Target, a DUF2508 family protein from Bacillota: MDRGFMEHYFEIAYNDVTGEIAGEDEQYAELQQAADEAIHALADIVGEANTPLWKQCEHTINSLYAVQLHLAKLAYLRGAEDREKMLR

Starting nanobody: DVQLQESGGGSVQAGGSLTLSCTASGLDFGNYAMGWYRQAPGKERELIATILPGTLTVYKDSVQGRFIITRDNTGDNTKSTVTLQMNRLKPEDTAVYYCNTDDYATGEETWGQGTRVTVSS

The site is mostly helical. It offers hydrophobic side chains (F10, Y14, I39, W54, I61, Y65, L69) among polar and charged ones (D36, H40, K55, E58, H59, N62, S63), plus E48 in a loop.

All structures and outcomes here are computed predictions, untested by experiment. Residues are numbered sequentially along each chain, not by an antibody scheme. Each nanobody mutant is compared with the baseline, the best design so far. Initially this is the starting nanobody, which cannot be placed reliably on the target, so its contacts are unknown.

## Mutant 1: V58I/Y104R

What happens when a CDR2 valine grows by one carbon and a CDR3 tyrosine becomes positively charged?

Prediction: Predicted affinity is lower. The binding geometry remains uncertain, so no contact explains why.

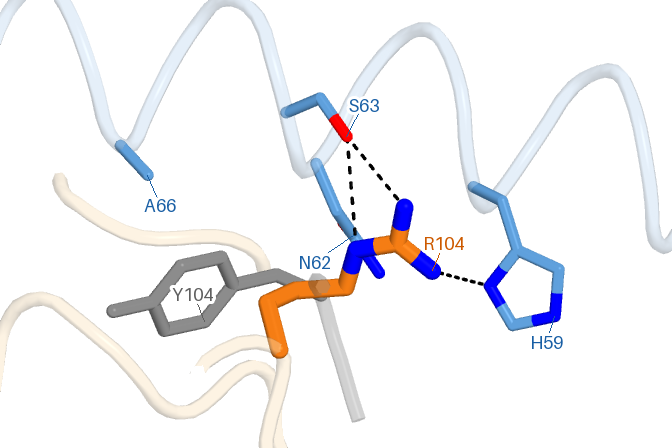
Y104R near target H59, N62, S63 and A66, with the old side chain gray, the new one orange and target residues blue. Each close-up shows one of several predicted models, with close polar atoms joined by dashes; only those that persist from model to model count as bonds in the text.

## Mutant 2: L52S/G107N

Does it help to swap a CDR2 leucine for small, polar serine while giving a CDR3 glycine an amide side chain?

Prediction: The pair is predicted to be deleterious, and the nanobody's placement stays unresolved.

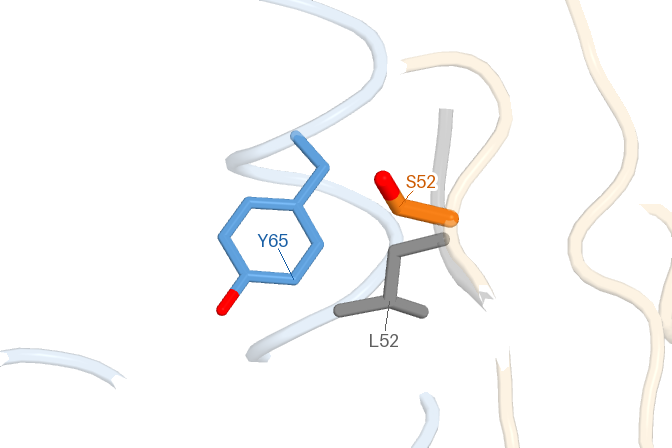
L52S near target Y65, with the old binder laid onto the new pose.

## Mutant 3: N31H/Y32I

What if CDR1 gains an imidazole ring and trades the neighboring aromatic for a branched aliphatic side chain?

Prediction: Predicted affinity decreases, again without a dependable interface to interpret.

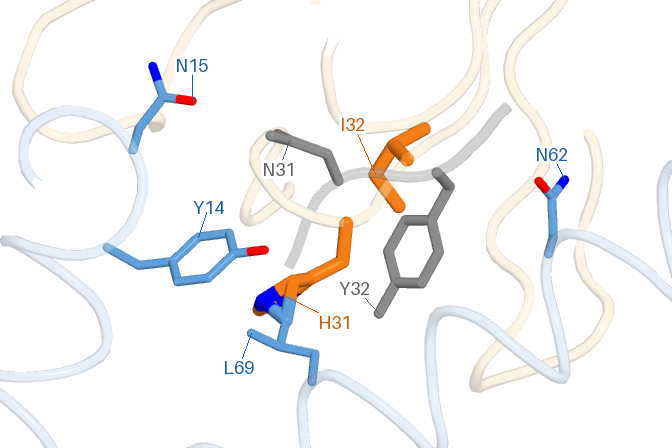
N31H/Y32I with target Y14, N15, N62 and L69.

## Mutant 4: P53D/T106I

How does an acid in place of CDR2's rigid proline fare alongside a more hydrophobic CDR3?

Prediction: Together they are predicted to impair binding. No clear binding mode emerges.

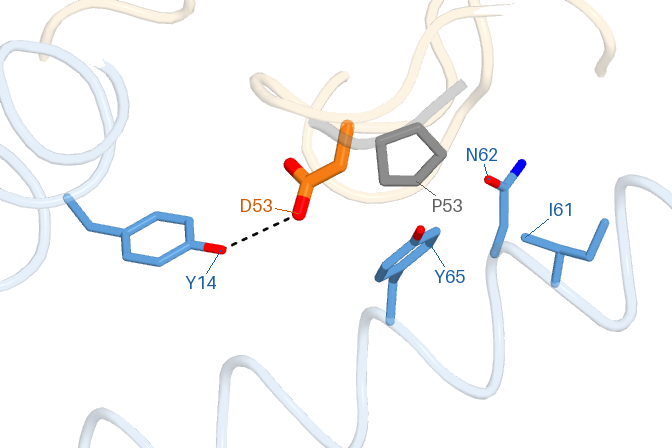
P53D with target Y14, I61, N62 and Y65.

## Mutant 5: Y32D/L52V

What follows from putting a negative charge in CDR1 and shortening the CDR2 leucine while keeping it hydrophobic?

Prediction: This is a predicted loss, with the structure too uncertain to suggest a cause.

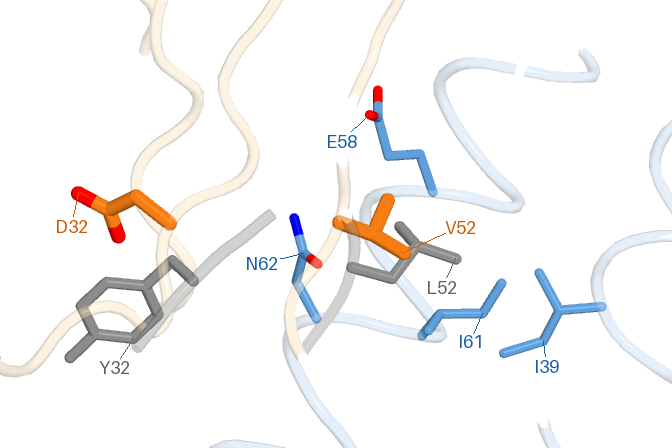
Y32D/L52V with target I39, E58, I61 and N62.

## Mutant 6: G107D

Glycine allows backbone shapes that other residues resist. How does CDR3 respond to aspartate instead?

Prediction: Predicted affinity is lower. Without a reliable pose, charge and flexibility cannot be told apart as causes.

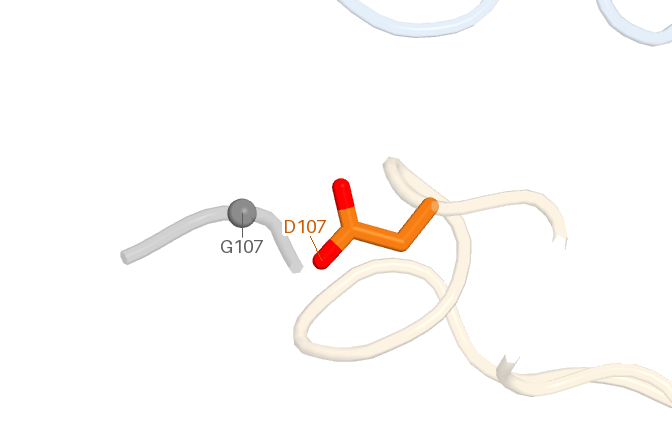
G107D, with the old binder laid onto the new pose.

## Mutant 7: G54S

What about a smaller step, from glycine to serine, in CDR2?

Prediction: The mutation is predicted to be deleterious. The loop may prefer glycine, but there are no trustworthy contacts to consult.

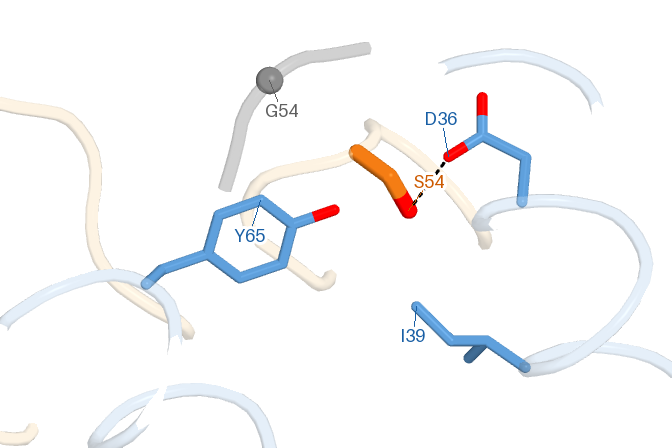
G54S with target D36, I39 and Y65.

## Mutant 8: Y59F/Y104M

Suppose a CDR2 tyrosine loses its hydroxyl and a CDR3 tyrosine becomes flexible methionine. Which way does the design move?

Prediction: Predicted affinity decreases, and the complex is still poorly defined.

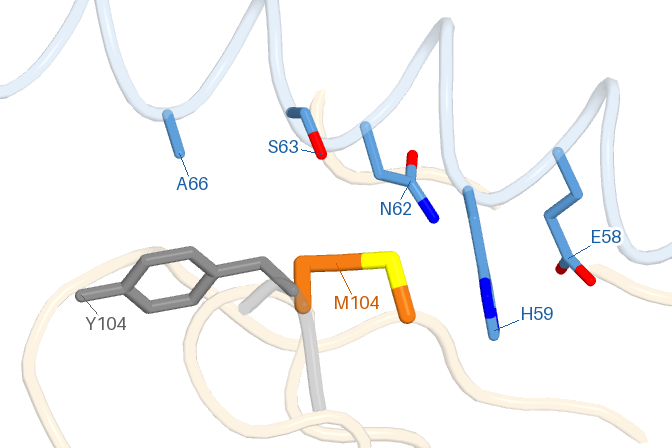
Y104M with target E58, H59, N62, S63 and A66.

## Mutant 9: P53M/Y104H

What if that CDR3 tyrosine becomes histidine, while methionine replaces the CDR2 proline?

Prediction: Predicted affinity is higher, and both mutations enter the baseline. The nanobody now adopts a defined pose. M53 rests against target I39, I61 and Y65, while H104 contacts target A66 and forms a backbone hydrogen bond with S63. Methionine plausibly suits this hydrophobic patch better than the aspartate tried earlier, although neither mutation can be credited alone.

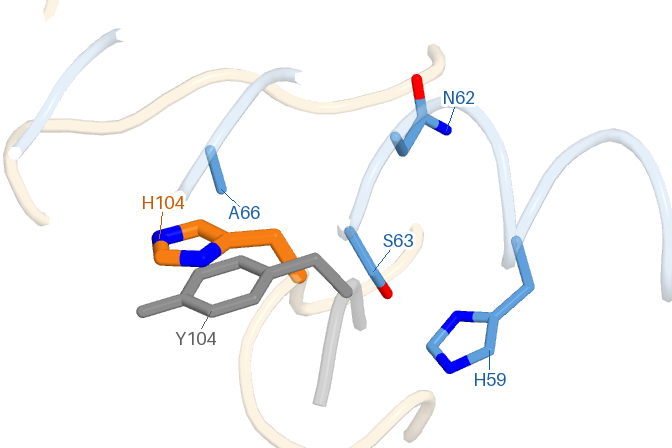
Y104H with target H59, N62, S63 and A66.

## Mutant 10: F29L/Y32L

In CDR1, F29 lies against target F10, E11 and Y14, and Y32 grazes target N62. Can leucines stand in for both rings?

Prediction: The swap is predicted to impair binding. The defined pose disappears, perhaps because leucine cannot reproduce the fit of F29 against the target's aromatics, though Y32L may contribute.

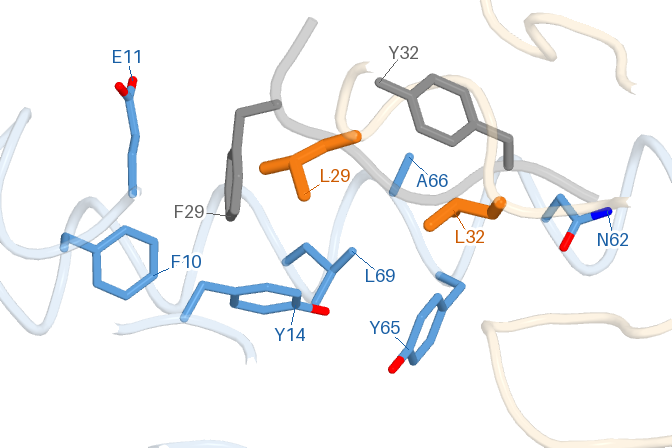
F29L/Y32L with target residues including F10, E11, Y14 and N62.

## Mutant 11: L56T

L56 in CDR2 packs against target D36, I39 and H40. What does a shorter side chain bearing a hydroxyl do here?

Prediction: Predicted affinity increases greatly, and L56T joins the baseline. T56 hydrogen-bonds to target D36 and still touches I39, so threonine probably suits this boundary between polar and hydrophobic surface.

Its neighbors adjust too. Binder L52 gains target I39 and I61, which binder M53 gives up while gaining N62. Binder E109 loses its salt bridge to target K55, suggesting that this bridge is dispensable.

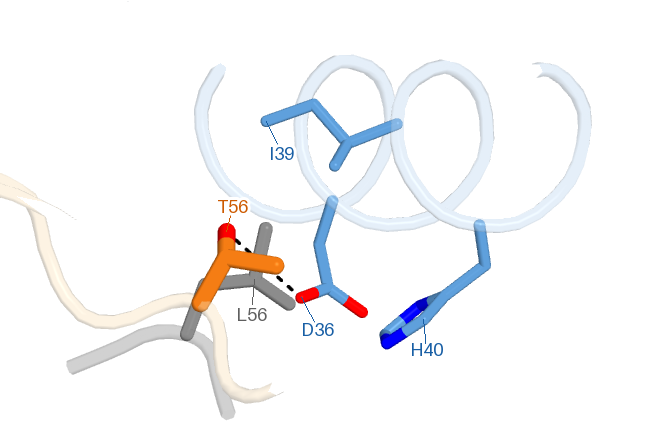
L56T with target D36, I39 and H40.

## Mutant 12: L52R/E109K

L52 now sits against target I39, E58 and I61, while E109 in CDR3 only brushes target K55. How do two positive residues fare?

Prediction: Predicted affinity is far lower, and the pose becomes unreliable. Arginine may fit poorly against two isoleucines despite the nearby acid, and the new lysine may repel target K55.

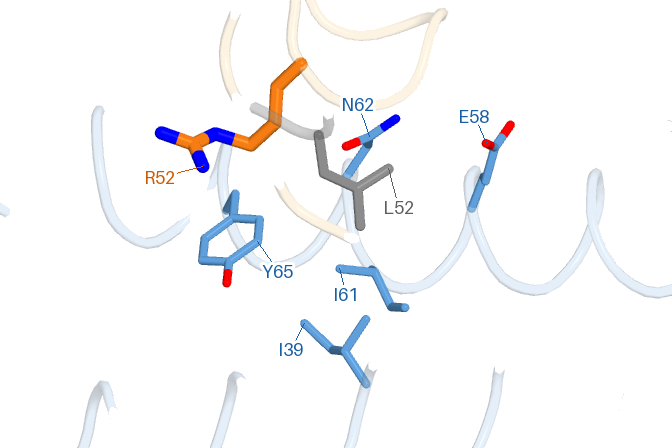
L52R with target I39, E58, I61, N62 and Y65.

## Mutant 13: A33Y/Y59K

A33 in CDR1 scarcely reaches target N62, and Y59 in CDR2 scarcely reaches target E48. What do a bulky ring and a lysine change?

Prediction: The result is a predicted loss. Y33 hydrogen-bonds to target K55 and E58, and K59 bonds to the target backbone at A43 and G47 and leans on W54. The pose shifts, however: binder Y32 gains contacts, but L52 leaves target I39 and E58, and M53 loses its backbone hydrogen bond with target N62. The new interactions apparently fail to repay that disruption.

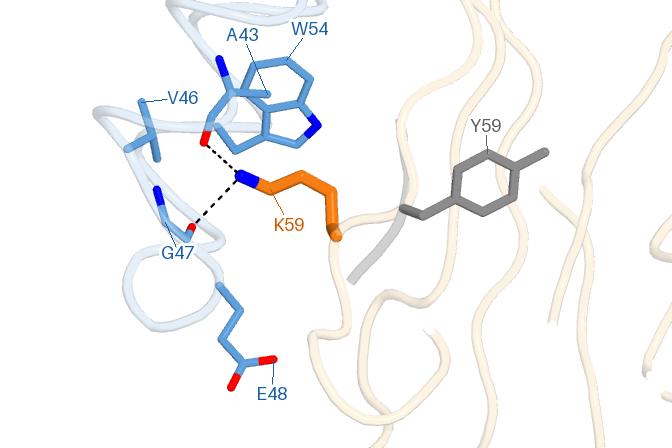
Y59K with target A43, V46, G47, E48 and W54.

## Mutant 14: T57V/Y59N

T57 in CDR2 makes a backbone hydrogen bond with target H40, and Y59 skims target E48. Are valine and asparagine useful replacements?

Prediction: They are predicted to be deleterious. V57 keeps the bond, N59 finds no lasting partner, and binder N31 and Y37 gain contacts. These changes do not readily explain the outcome.

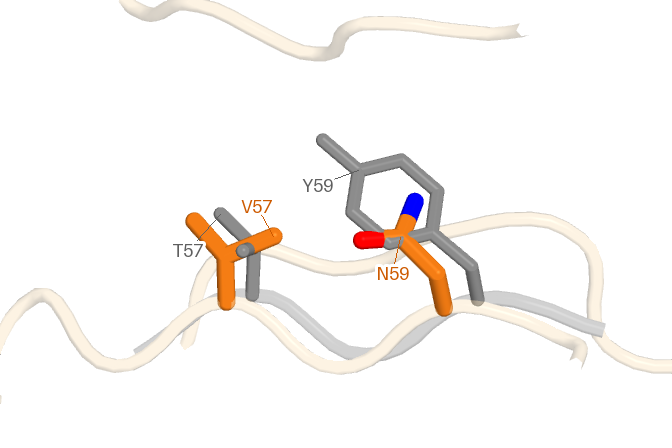
Close-up of T57V/Y59N.

## Mutant 15: T50R/T57S

T50 in CDR2 hydrogen-bonds to target E58, and T57 has its backbone bond with target H40. What happens with arginine facing the acid and serine at 57?

Prediction: Predicted affinity decreases sharply. R50 does form a salt bridge with E58, and S57 keeps the backbone bond. Yet binder L52 loses target I39, and framework K60 and D61 lose interactions with target E48. Arginine may be too long for this space, though T57S could share the blame.

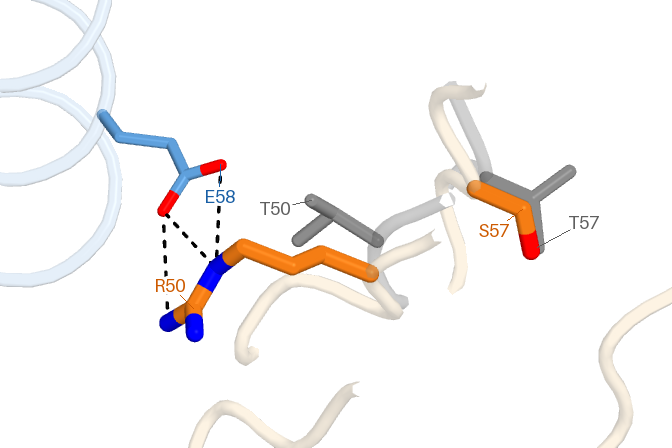
T50R/T57S with target E58.

## Mutant 16: Y59R/D103T

Y59 and CDR3's D103 make only glancing contact with target E48 and H59, respectively. Does adding a positive charge and removing a negative one matter?

Prediction: The predicted loss is large. R59 has no stable partner, and T103 still just grazes H59. Binder E109 regains its bridge to target K55, but framework D61 parts from target E48. As in mutant 15, a loosened hold on that target loop may be costly.

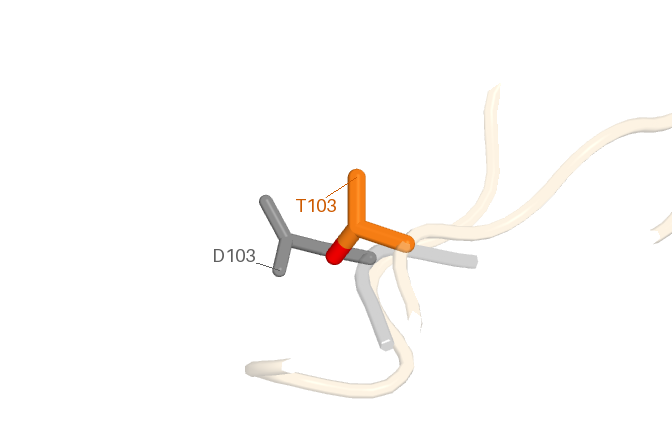
Close-up of D103T.

## Mutant 17: F29K/L52T

F29 nestles among target F10, E11, Y14 and L69, and L52 contacts target I39, E58 and I61. Each patch includes an acid, so how do lysine and threonine compare?

Prediction: They are predicted to impair binding severely. K29 pairs with target E11 but approaches the like charge of target K73, and T52 only brushes target N62 and Y65. The salt bridge probably cannot replace the hydrophobic packing lost at both positions.

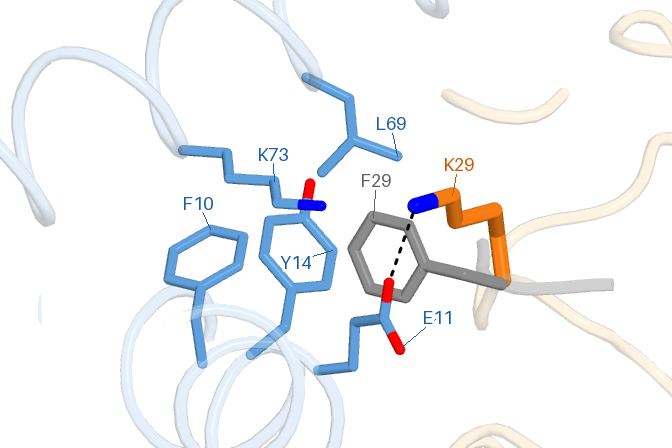
F29K with target F10, E11, Y14, L69 and K73.

## Mutant 18: T55G/A105K

Neither T55 in CDR2 nor A105 in CDR3 touches the target consistently. What comes of placing glycine and lysine there?

Prediction: The pair is predicted to be beneficial and is carried into the baseline. G55 still lacks a steady partner, K105 lightly meets target H59, and binder T56 adds packing against target H40. Glycine might let CDR2 settle, or lysine might complement the target's net negative charge, but their effects are not separated.

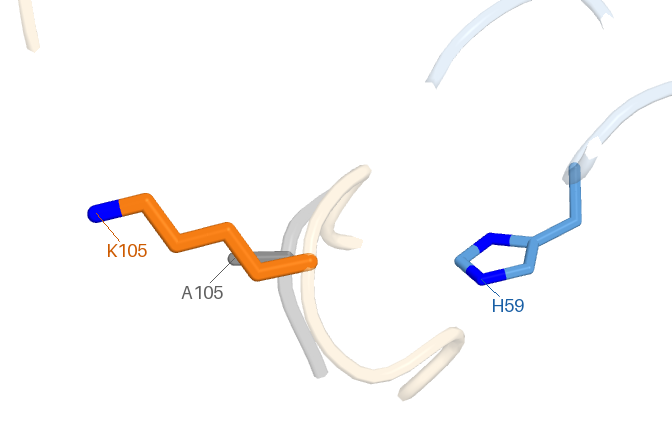
A105K with target H59.

## Mutant 19: T57E/G107S

T57 holds its backbone bond with target H40, while G107 just reaches target H59. What do glutamate and serine bring?

Prediction: The pair is predicted to be roughly neutral, so the baseline stands. E57 retains the backbone bond, as valine and serine did, and S107 hydrogen-bonds to H59. That new bond may do little more than replace one to water.

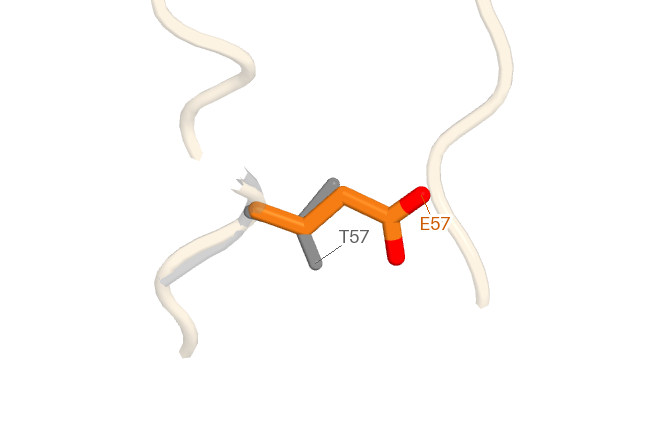
Close-up of T57E.

## What the target wants

The best design is mutant 18, carrying P53M/T55G/L56T/Y104H/A105K, with a confidently modelled interface and far higher predicted affinity than the start.

Its sequence: DVQLQESGGGSVQAGGSLTLSCTASGLDFGNYAMGWYRQAPGKERELIATILMGGTTVYKDSVQGRFIITRDNTGDNTKSTVTLQMNRLKPEDTAVYYCNTDDHKTGEETWGQGTRVTVSS

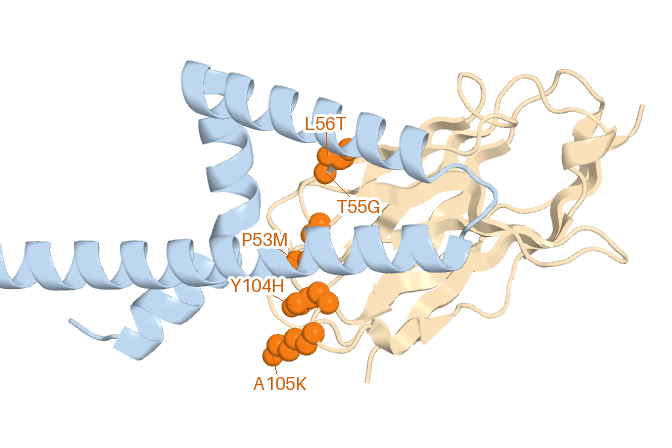
The final complex, with the target pale blue, the binder pale orange and side chains that differ from the start as orange spheres.

The predictions favor an interface centered on CDR2. Hydrophobic L52 covers target I39 and I61, M53 lies along target N62, Y65 and A66, and V58 meets target W54. Short hydroxyl side chains serve the target's acids, T50 at E58 and T56 at D36, and L56T is the only predicted gain traced to a single mutation. Binder position 57 keeps its backbone bond with every side chain tried.

Around this core, the models favor aromatic F29 against target F10, Y14 and L69, and H104 beside target S63 and A66. Binder K60 and D61 hold target E48, while binder D102 pairs with target K55.

They argue against replacing binder F29, L52 or Y59, or putting bulky residues at 33 and 50, although this evidence comes from paired mutations. Above all, they disfavor gaining a salt bridge or hydrogen bond at the expense of existing hydrophobic packing.